Side-chain swaps in a minibinder designed against Erysiphe RDL2

The target is the mitochondrial thiosulfate sulfurtransferase RDL2 from Erysiphe.

Target sequence: MIDARRLSRPYTTSDNPESSEGTIKYYNFSDIKELIKAPPSSTRALIDVRENNELYHHGTIPGSLNIPLNSFPEVFTITADEFERLVGFTRPKKDVELIFFCHAGIRSFQAAFRAKMAGWSHVGNYSGGWVDWTENRGKVLKVNPPELMTGKET

Starting minibinder sequence: QKALKIFEEVFELMSERALKGGKITEEDIEKELKEYMKKNGLSESEQKELAIDTKSNISFMLEVLN

This is the structural model for those sequences.
């Protein structure tokens, strides 16, 4: 009986490489602040997993990509073509480190877990999330809704 | 912080039960989340944040552990 979803625990497992591809790395405010000084790279991606409206109302961290996890919980297991159609950018290769954040760290932990189970070798969680970012006065990028704005105003 | 730690601890507990062959139910998860919240002394604000995500947290655990 083979069931990849019931293998080993994804968290707090000791150094057991045959049971997982590693643990979810935790990032703090300073780590993210340093990360965003460089442009997005082919080796690491910062991902906001909040829903689109949260970004429209509050903004996001500059340099992040948005994957609305509650709307698309299957996003890491679908095809690369479907991924791009749904989220609007090319799916990162499996060797790219994906660093997730959300409002307070729970959704981003779920995203990291799902990505690791889907084969991304390196995943991280900025566990303090949007709350921590704003409490530390991190730079905010405004996000505007895309369609239905008619285009009359710019 | 505390809400994320509680989520992680309950998830680990449910994972252990699933590995032992136990079926994981929504009731099991909800019970453990409530017990861990009380045990860890969450503020009302922290409890509200965890409660807002409770259905999503339960759905996630049910999906990935069963």
């Amino acid at each position: 009986m083979i069931d990849a979803r019931r293998l080993s625990r994804p968290y707090t497992t000791s150094d057991n490489p045959e049971s997982s591809e590693g643990t979810i790395k935790y990032y703090n405010f300073s780590d993210i602040k340093e990360l965003i000084k460089a442009p997005p790279s082919s080796t690491r991606a910062l991902i906001d997993v909040r829903e689109n409206n949260e970004l429209y109302h509050h903004g996001t961290i500059p340099g992040s990509l948005n994957i609305p996890l509650n709307s698309f919980p299957e996003v890491f297991t679908i095809t690369a073509d479907e991924f791009e159609r749904l989220v609007g950018f090319t799916r990162p290769k499996k060797d790219v480190e994906l660093i997730f954040f959300c409002h307070a760290g729970i959704r981003s932990f779920q995203a990291a877990f799902r990505a690791k189970m889907a084969g991304w070798s390196h995943v991280g969680n900025y566990s303090g999330g949007w709350v921590d970012w704003t409490e530390n006065r991190g730079k905010v990028l405004k996000v505007n809704p895309p369609e239905l704005m008619t285009g009359k105003e710019t | 912080q505390k809400a994320l730690k509680i989520f992680e601890e309950v998830f680990e507990l449910m994972s252990e039960r699933a590995l032992k062959g136990g079926k994981i139910t929504e009731e099991d998860i909800e019970k453990e989340l409530k017990e861990y919240m009380k045990k860890n002394g969450l503020s009302e604000s922290e409890q509200k944040e965890l409660a807002i995500d409770t259905k999503s947290n339960i759905s996630f655990m049910l999906e990935v552990l069963n």

All structures here are computer models, and every effect on binding is predicted from them rather than measured.

Trial 1. The paired swap A3P/E8L comes out far ahead of the starting design in the prediction. Binder position 8, in the first helix, rests against target F109 both before and after, but leucine offers the ring a nonpolar surface where glutamate brought a charge. Proline at position 3 only grazes target I106, as alanine did, and binder F60 now also reaches F109. The better match at position 8 is a plausible cause, although neither swap is tested alone. Both enter the parent sequence, the running best on which later trials build.

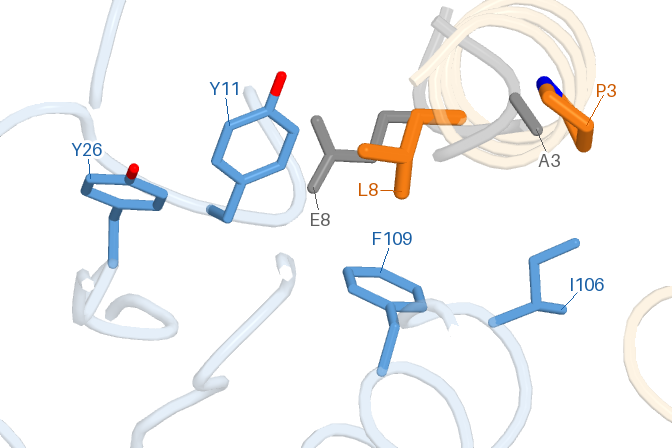
Binder swaps E8L and A3P near target Y11, Y26, I106 and F109, with old side chains in gray, new ones in orange and target residues in blue. Each close-up shows one of several predicted models, with close polar atoms joined by dashes; the text follows the consensus of the predictions, so the two can differ.

Trial 2. Q1S comes out level with the parent sequence in the prediction. The binder's N-terminal glutamine lies against target A104 and hydrogen-bonds to the backbone of G128, whereas the shorter serine only brushes A104. Elsewhere, binder D53 gains a salt bridge to target R107 and binder F60 loses touch with target F109. These changes may cancel, or the terminal contacts may matter little. Q1 stays.

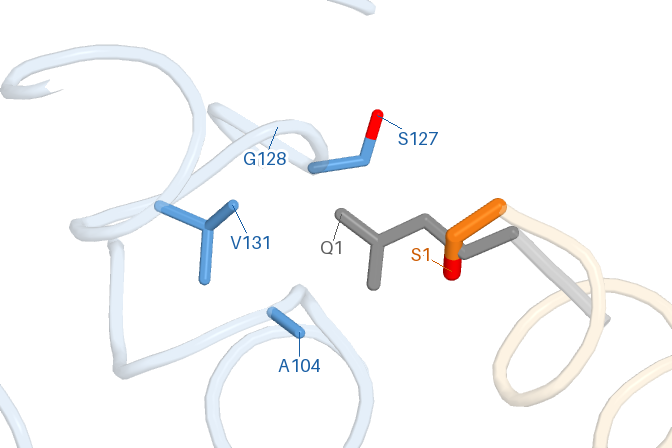
Binder swap Q1S with target A104, S127, G128 and V131.

Trial 3. With F11I, the design falls far behind in the prediction. Binder F11, in the first helix, sits against target F109 and F113; isoleucine leaves both for target A4, and the binder shifts. Binder L4 picks up target Y11 and F109, and binder V64 finds target L7, but binder F7 and F60 both lose F109. A smaller, branched side chain apparently cannot replace the flat ring that spans the target's phenylalanines.

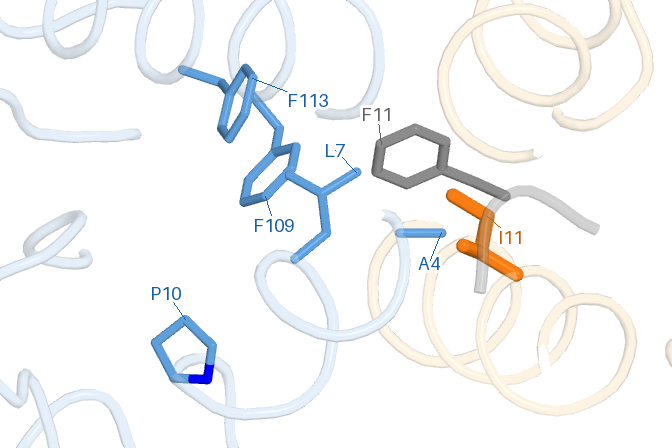
Binder swap F11I with target A4, L7, P10, F109 and F113.

Trial 4. F7M also comes out far behind in the prediction. One helical turn before F11, binder F7 fits against target I106, F109 and Q110. Methionine keeps only F109, and the binder again changes position. Since both residues are hydrophobic, the loss suggests that the breadth and rigidity of the ring matter here.

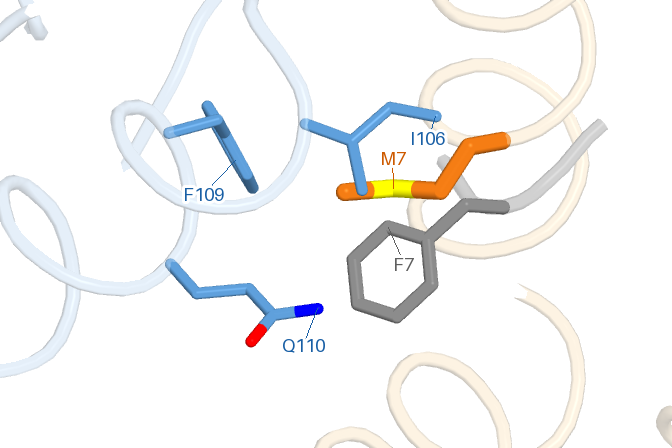
Binder swap F7M with target I106, F109 and Q110.

Trial 5. The prediction puts F7N/F11Y far behind the parent sequence. The variant cannot be placed reliably on the target, so its contacts are unknown. Asparagine puts a small polar group where a ring covered target I106 and F109, while tyrosine adds a hydroxyl near target F109 and F113. Either could be costly, and this trial cannot show whether tyrosine alone is tolerated.

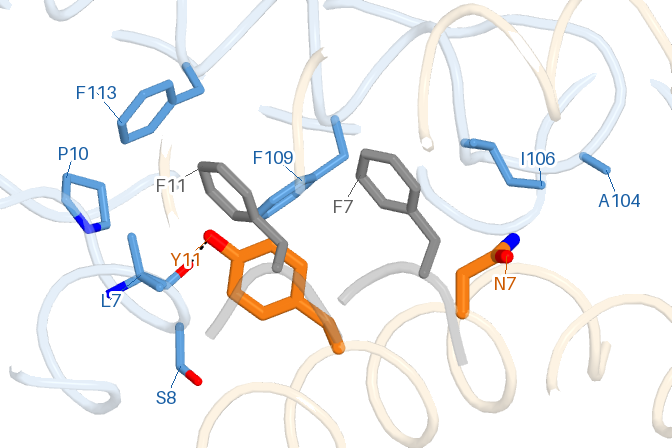
Binder swaps F7N and F11Y with target residues including I106, F109 and F113.

Trial 6. L8F leaves the design far behind in the prediction. The larger side chain keeps leucine's contact with target F109 and extends to P10 and Y11. The binder's third helix also gains contacts, E49 with target H103 and D53 with target R107, the latter including a salt bridge. However, binder F7 loses target Q110 and binder F11 loses target F113. The added bulk probably disturbs these neighboring rings at a cost that the new contacts do not repay.

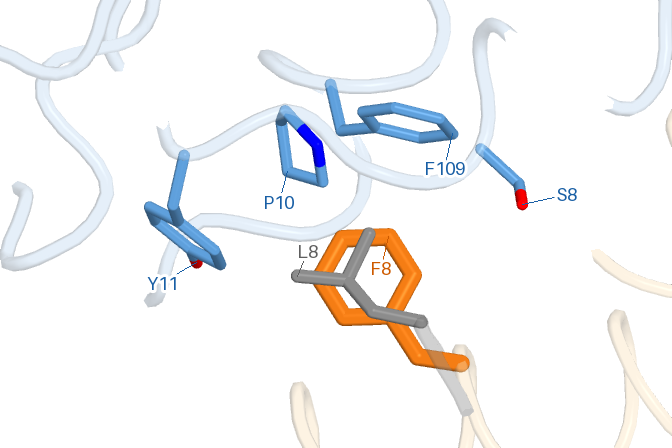
Binder swap L8F with target S8, P10, Y11 and F109.

Trial 7. F60L/E63I, in the third helix, comes out far behind in the prediction. In the parent sequence, binder F60 lies across target F109, Q110, F113 and R114, and binder E63 forms a salt bridge with R114. The variant has no dependable docked structure. It gives up both an aromatic face and a charge complementary to the arginine, and their shares in the loss cannot be separated.

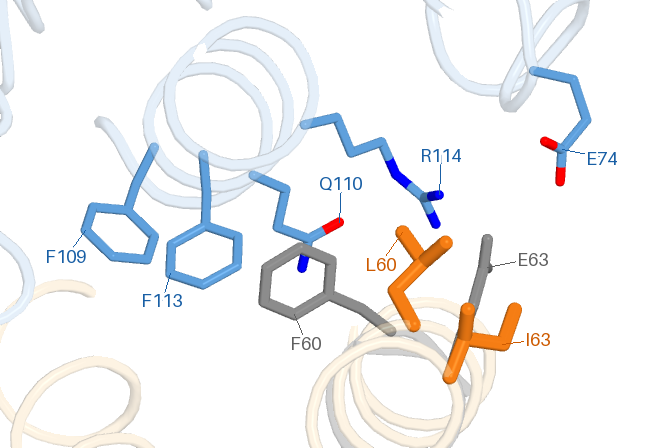
Binder swaps F60L and E63I, laid onto the parent's pose, with target E74, F109, Q110, F113 and R114.

Trial 8. For E49P, the predicted result is far behind the parent sequence, with the binder's placement left uncertain. Binder E49 only skims target A104, so lost contact is an unlikely explanation. Proline lacks the amide hydrogen used in helical hydrogen bonding and may distort the third helix, which carries F60 and E63.

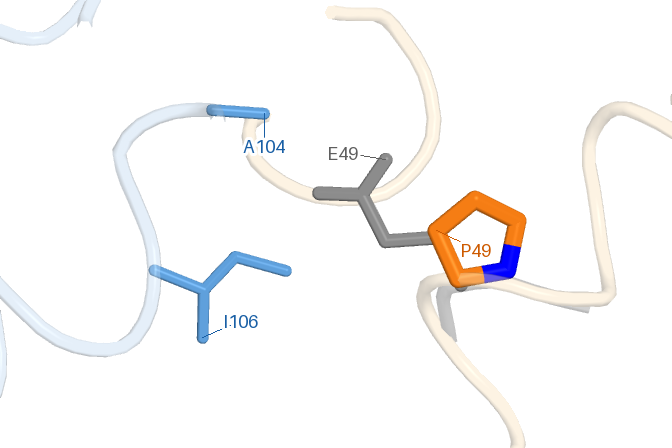
Binder swap E49P, laid onto the parent's pose, with target A104 and I106.

Trial 9. Q1S/L4F/E12A comes out behind in the prediction. Phenylalanine at binder position 4 retains leucine's contacts with target G105, I106 and S127 and adds F109. Alanine at position 12 gives up a salt bridge to target R9, and serine again loses the hold of Q1 on target A104 and G128. Because Q1S alone was neutral, suspicion falls on the bulkier residue at position 4, the lost charge pair, or both.

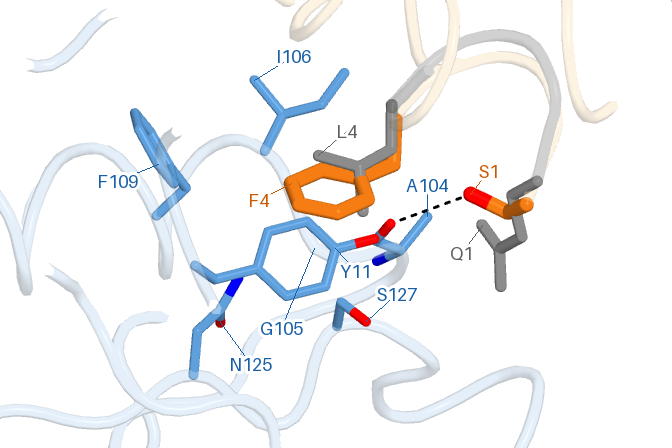
Binder swaps L4F and Q1S with target residues including A104, G105, I106, F109 and S127.

Trial 10. In the prediction, P3V/F11P ends up far behind, and no trustworthy binding arrangement emerges. Binder P3 has only a glancing contact with target I106 to lose. Proline at position 11 is the likelier culprit, since it removes the ring that meets target F109 and F113 and interrupts the middle of a helix, but the swaps are not separated.

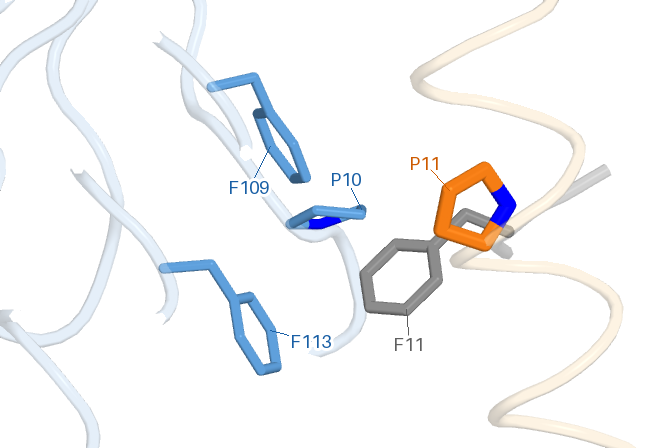
Binder swap F11P, laid onto the parent's pose, with target P10, F109 and F113.

Trial 11. L4K/E63Y comes out far behind the parent sequence in the prediction. Lysine brings a charge to the spot where binder L4 nestles against target G105, I106 and S127, and tyrosine removes the negative charge that pairs with target R114. Both are plausible penalties, though the modelled complex is too uncertain to show what the new residues do.

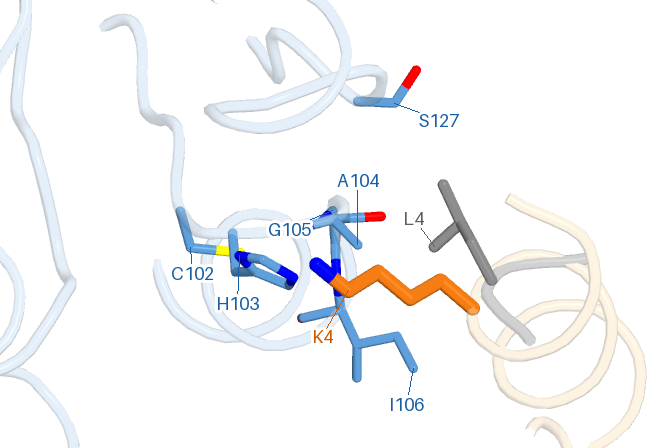
Binder swap L4K, laid onto the parent's pose, with target residues including G105, I106 and S127.

Trial 12. The triple swap F11W/E12Y/S56Q lands far behind in the prediction, also without a reliable placement. Tryptophan may be too large for the site of binder F11 beside target F109 and F113. Tyrosine cannot reproduce the salt bridge from binder E12 to target R9, and glutamine lengthens a binder serine that only just reaches target Q110. None can be blamed individually.

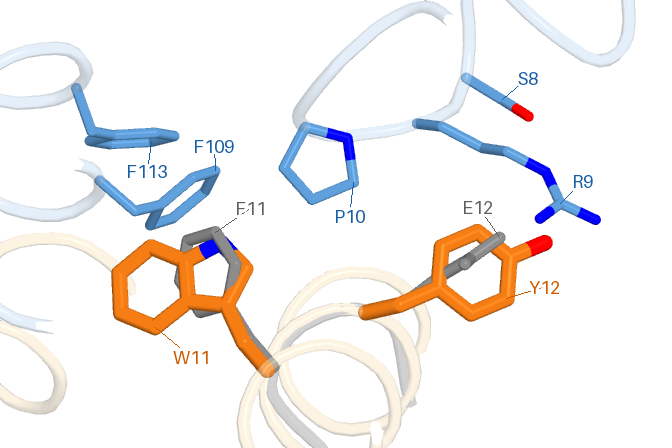
Binder swaps F11W and E12Y, laid onto the parent's pose, with target S8, R9, P10, F109 and F113.

Trial 13. E63D comes out ahead in the prediction. Aspartate preserves the salt bridge to target R114 with a shorter side chain, although it also lies near the like charge of target E74. At the binder's N-terminus, Q1 gains a hydrogen bond to the backbone of target S127. The less flexible acid may hold the arginine at a lower entropic cost, but the contacts do not settle the reason. D63 joins the parent sequence.

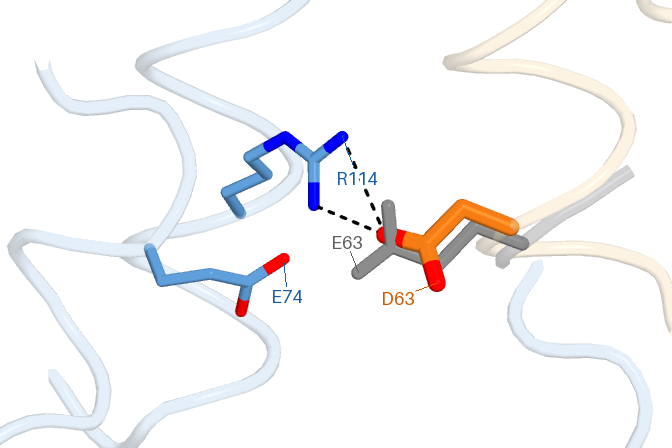
Binder swap E63D with target E74 and R114.

Trial 14. F11L/F60H drops far behind the new parent sequence in the prediction, and the binder's position cannot be established. Both original rings rest on target F109 and F113, with binder F60 also reaching target Q110 and R114. Leucine is not aromatic and histidine is smaller and more polar, so together they probably cover this hydrophobic surface poorly.

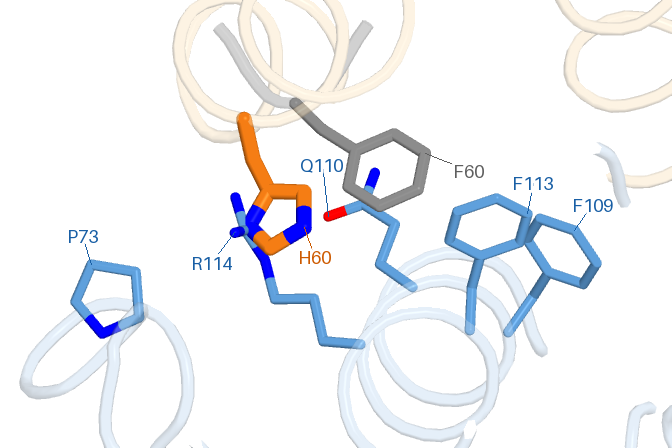
Binder swap F60H, laid onto the parent's pose, with target P73, F109, Q110, F113 and R114.

Trial 15. The prediction places I6V/L33Q/I52A ahead. These binder positions lie in the first, second and third helices respectively, and none touches the target consistently before or after the swaps. The binder does shift on the target, perhaps because its helices settle together differently, but direct contacts do not explain the gain. All three swaps are carried forward as a group.

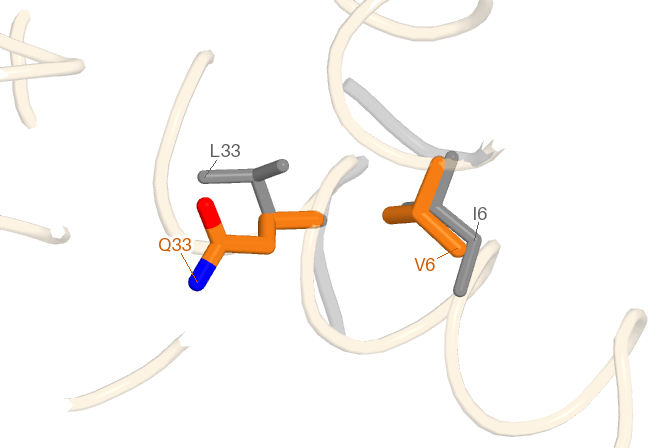
Binder swaps I6V and L33Q, with no target residue close enough to be drawn.

Trial 16. With E49I, the design comes out ahead in the prediction. Isoleucine, like the glutamate before it, only brushes target H103 and A104. Meanwhile binder D53, one turn along the helix, gains a salt bridge to target R107, and binder Q1 settles against target S127. Removing a charge beside the target loop may let this region seat better, without the backbone constraint that proline imposed here. The same salt bridge appeared in trials 2 and 6 without a gain, so it is not a sufficient explanation. I49 is retained.

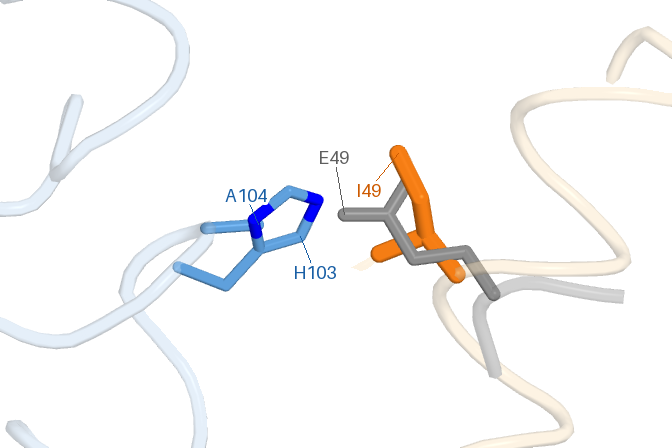
Binder swap E49I with target H103 and A104.

Trial 17. L19D comes out about even with the parent sequence in the prediction. Binder L19, in the first helix, leans against target R5, while aspartate instead forms a salt bridge with target R6. Nonpolar contact and charge pairing seem to be worth much the same at this site, and L19 stays.

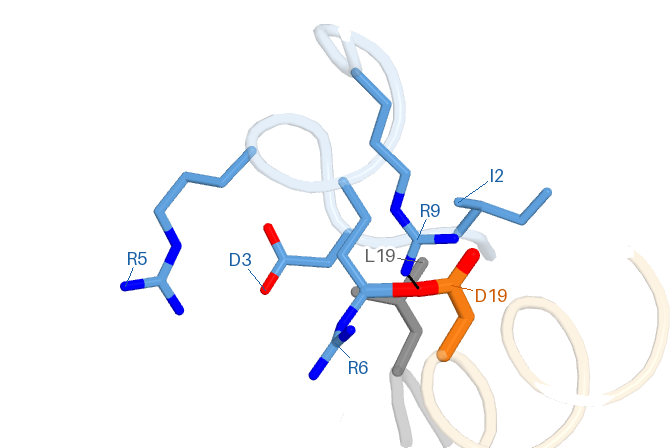
Binder swap L19D with target I2, D3, R5, R6 and R9.

The best design overall is that of trial 16, which carries A3P/I6V/E8L/L33Q/E49I/I52A/E63D and comes out far ahead of the starting design in the prediction, with a confidently modelled interface.

Final minibinder sequence: QKPLKVFLEVFELMSERALKGGKITEEDIEKEQKEYMKKNGLSESEQKILAADTKSNISFMLDVLN

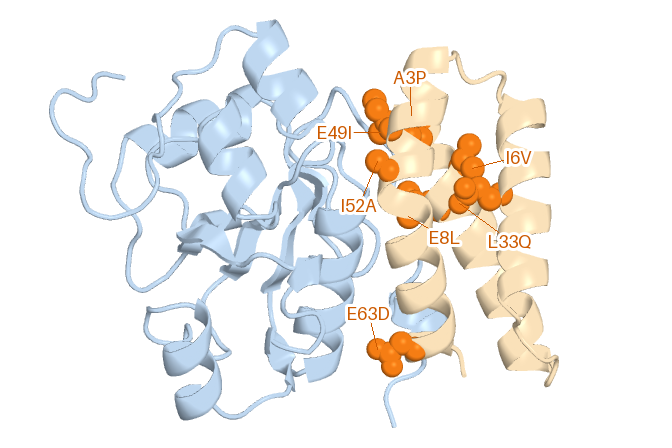
The whole final complex, with the target in pale blue, the binder in pale orange and side chains that differ from the start as orange spheres.

The predictions favor a binder that covers the target's helical face of I106, F109, Q110 and F113 with phenylalanines at positions 7, 11 and 60. Single swaps support this directly for binder F7 and F11, while the evidence for F60 comes only from paired swaps. Around these rings, the favored design uses moderately sized aliphatic side chains, with binder L4 on target I106, L8 on F109 and V64 on F113.

Polar partners complete the modelled interface. Binder D53 pairs with target R107, binder N57 hydrogen-bonds to target Q110, and binder position 63 meets target R114, where aspartate is preferred to glutamate. Isoleucine is favored over glutamate at binder position 49, whereas positions 1 and 19 each tolerate the alternative tried. The predictions argue against replacing the central rings with non-aromatic residues, enlarging L8 to phenylalanine, or placing proline at position 49. Less certainly, because the swaps came in combination, they also disfavor a charge at position 4 and the loss of the acids at positions 12 and 63.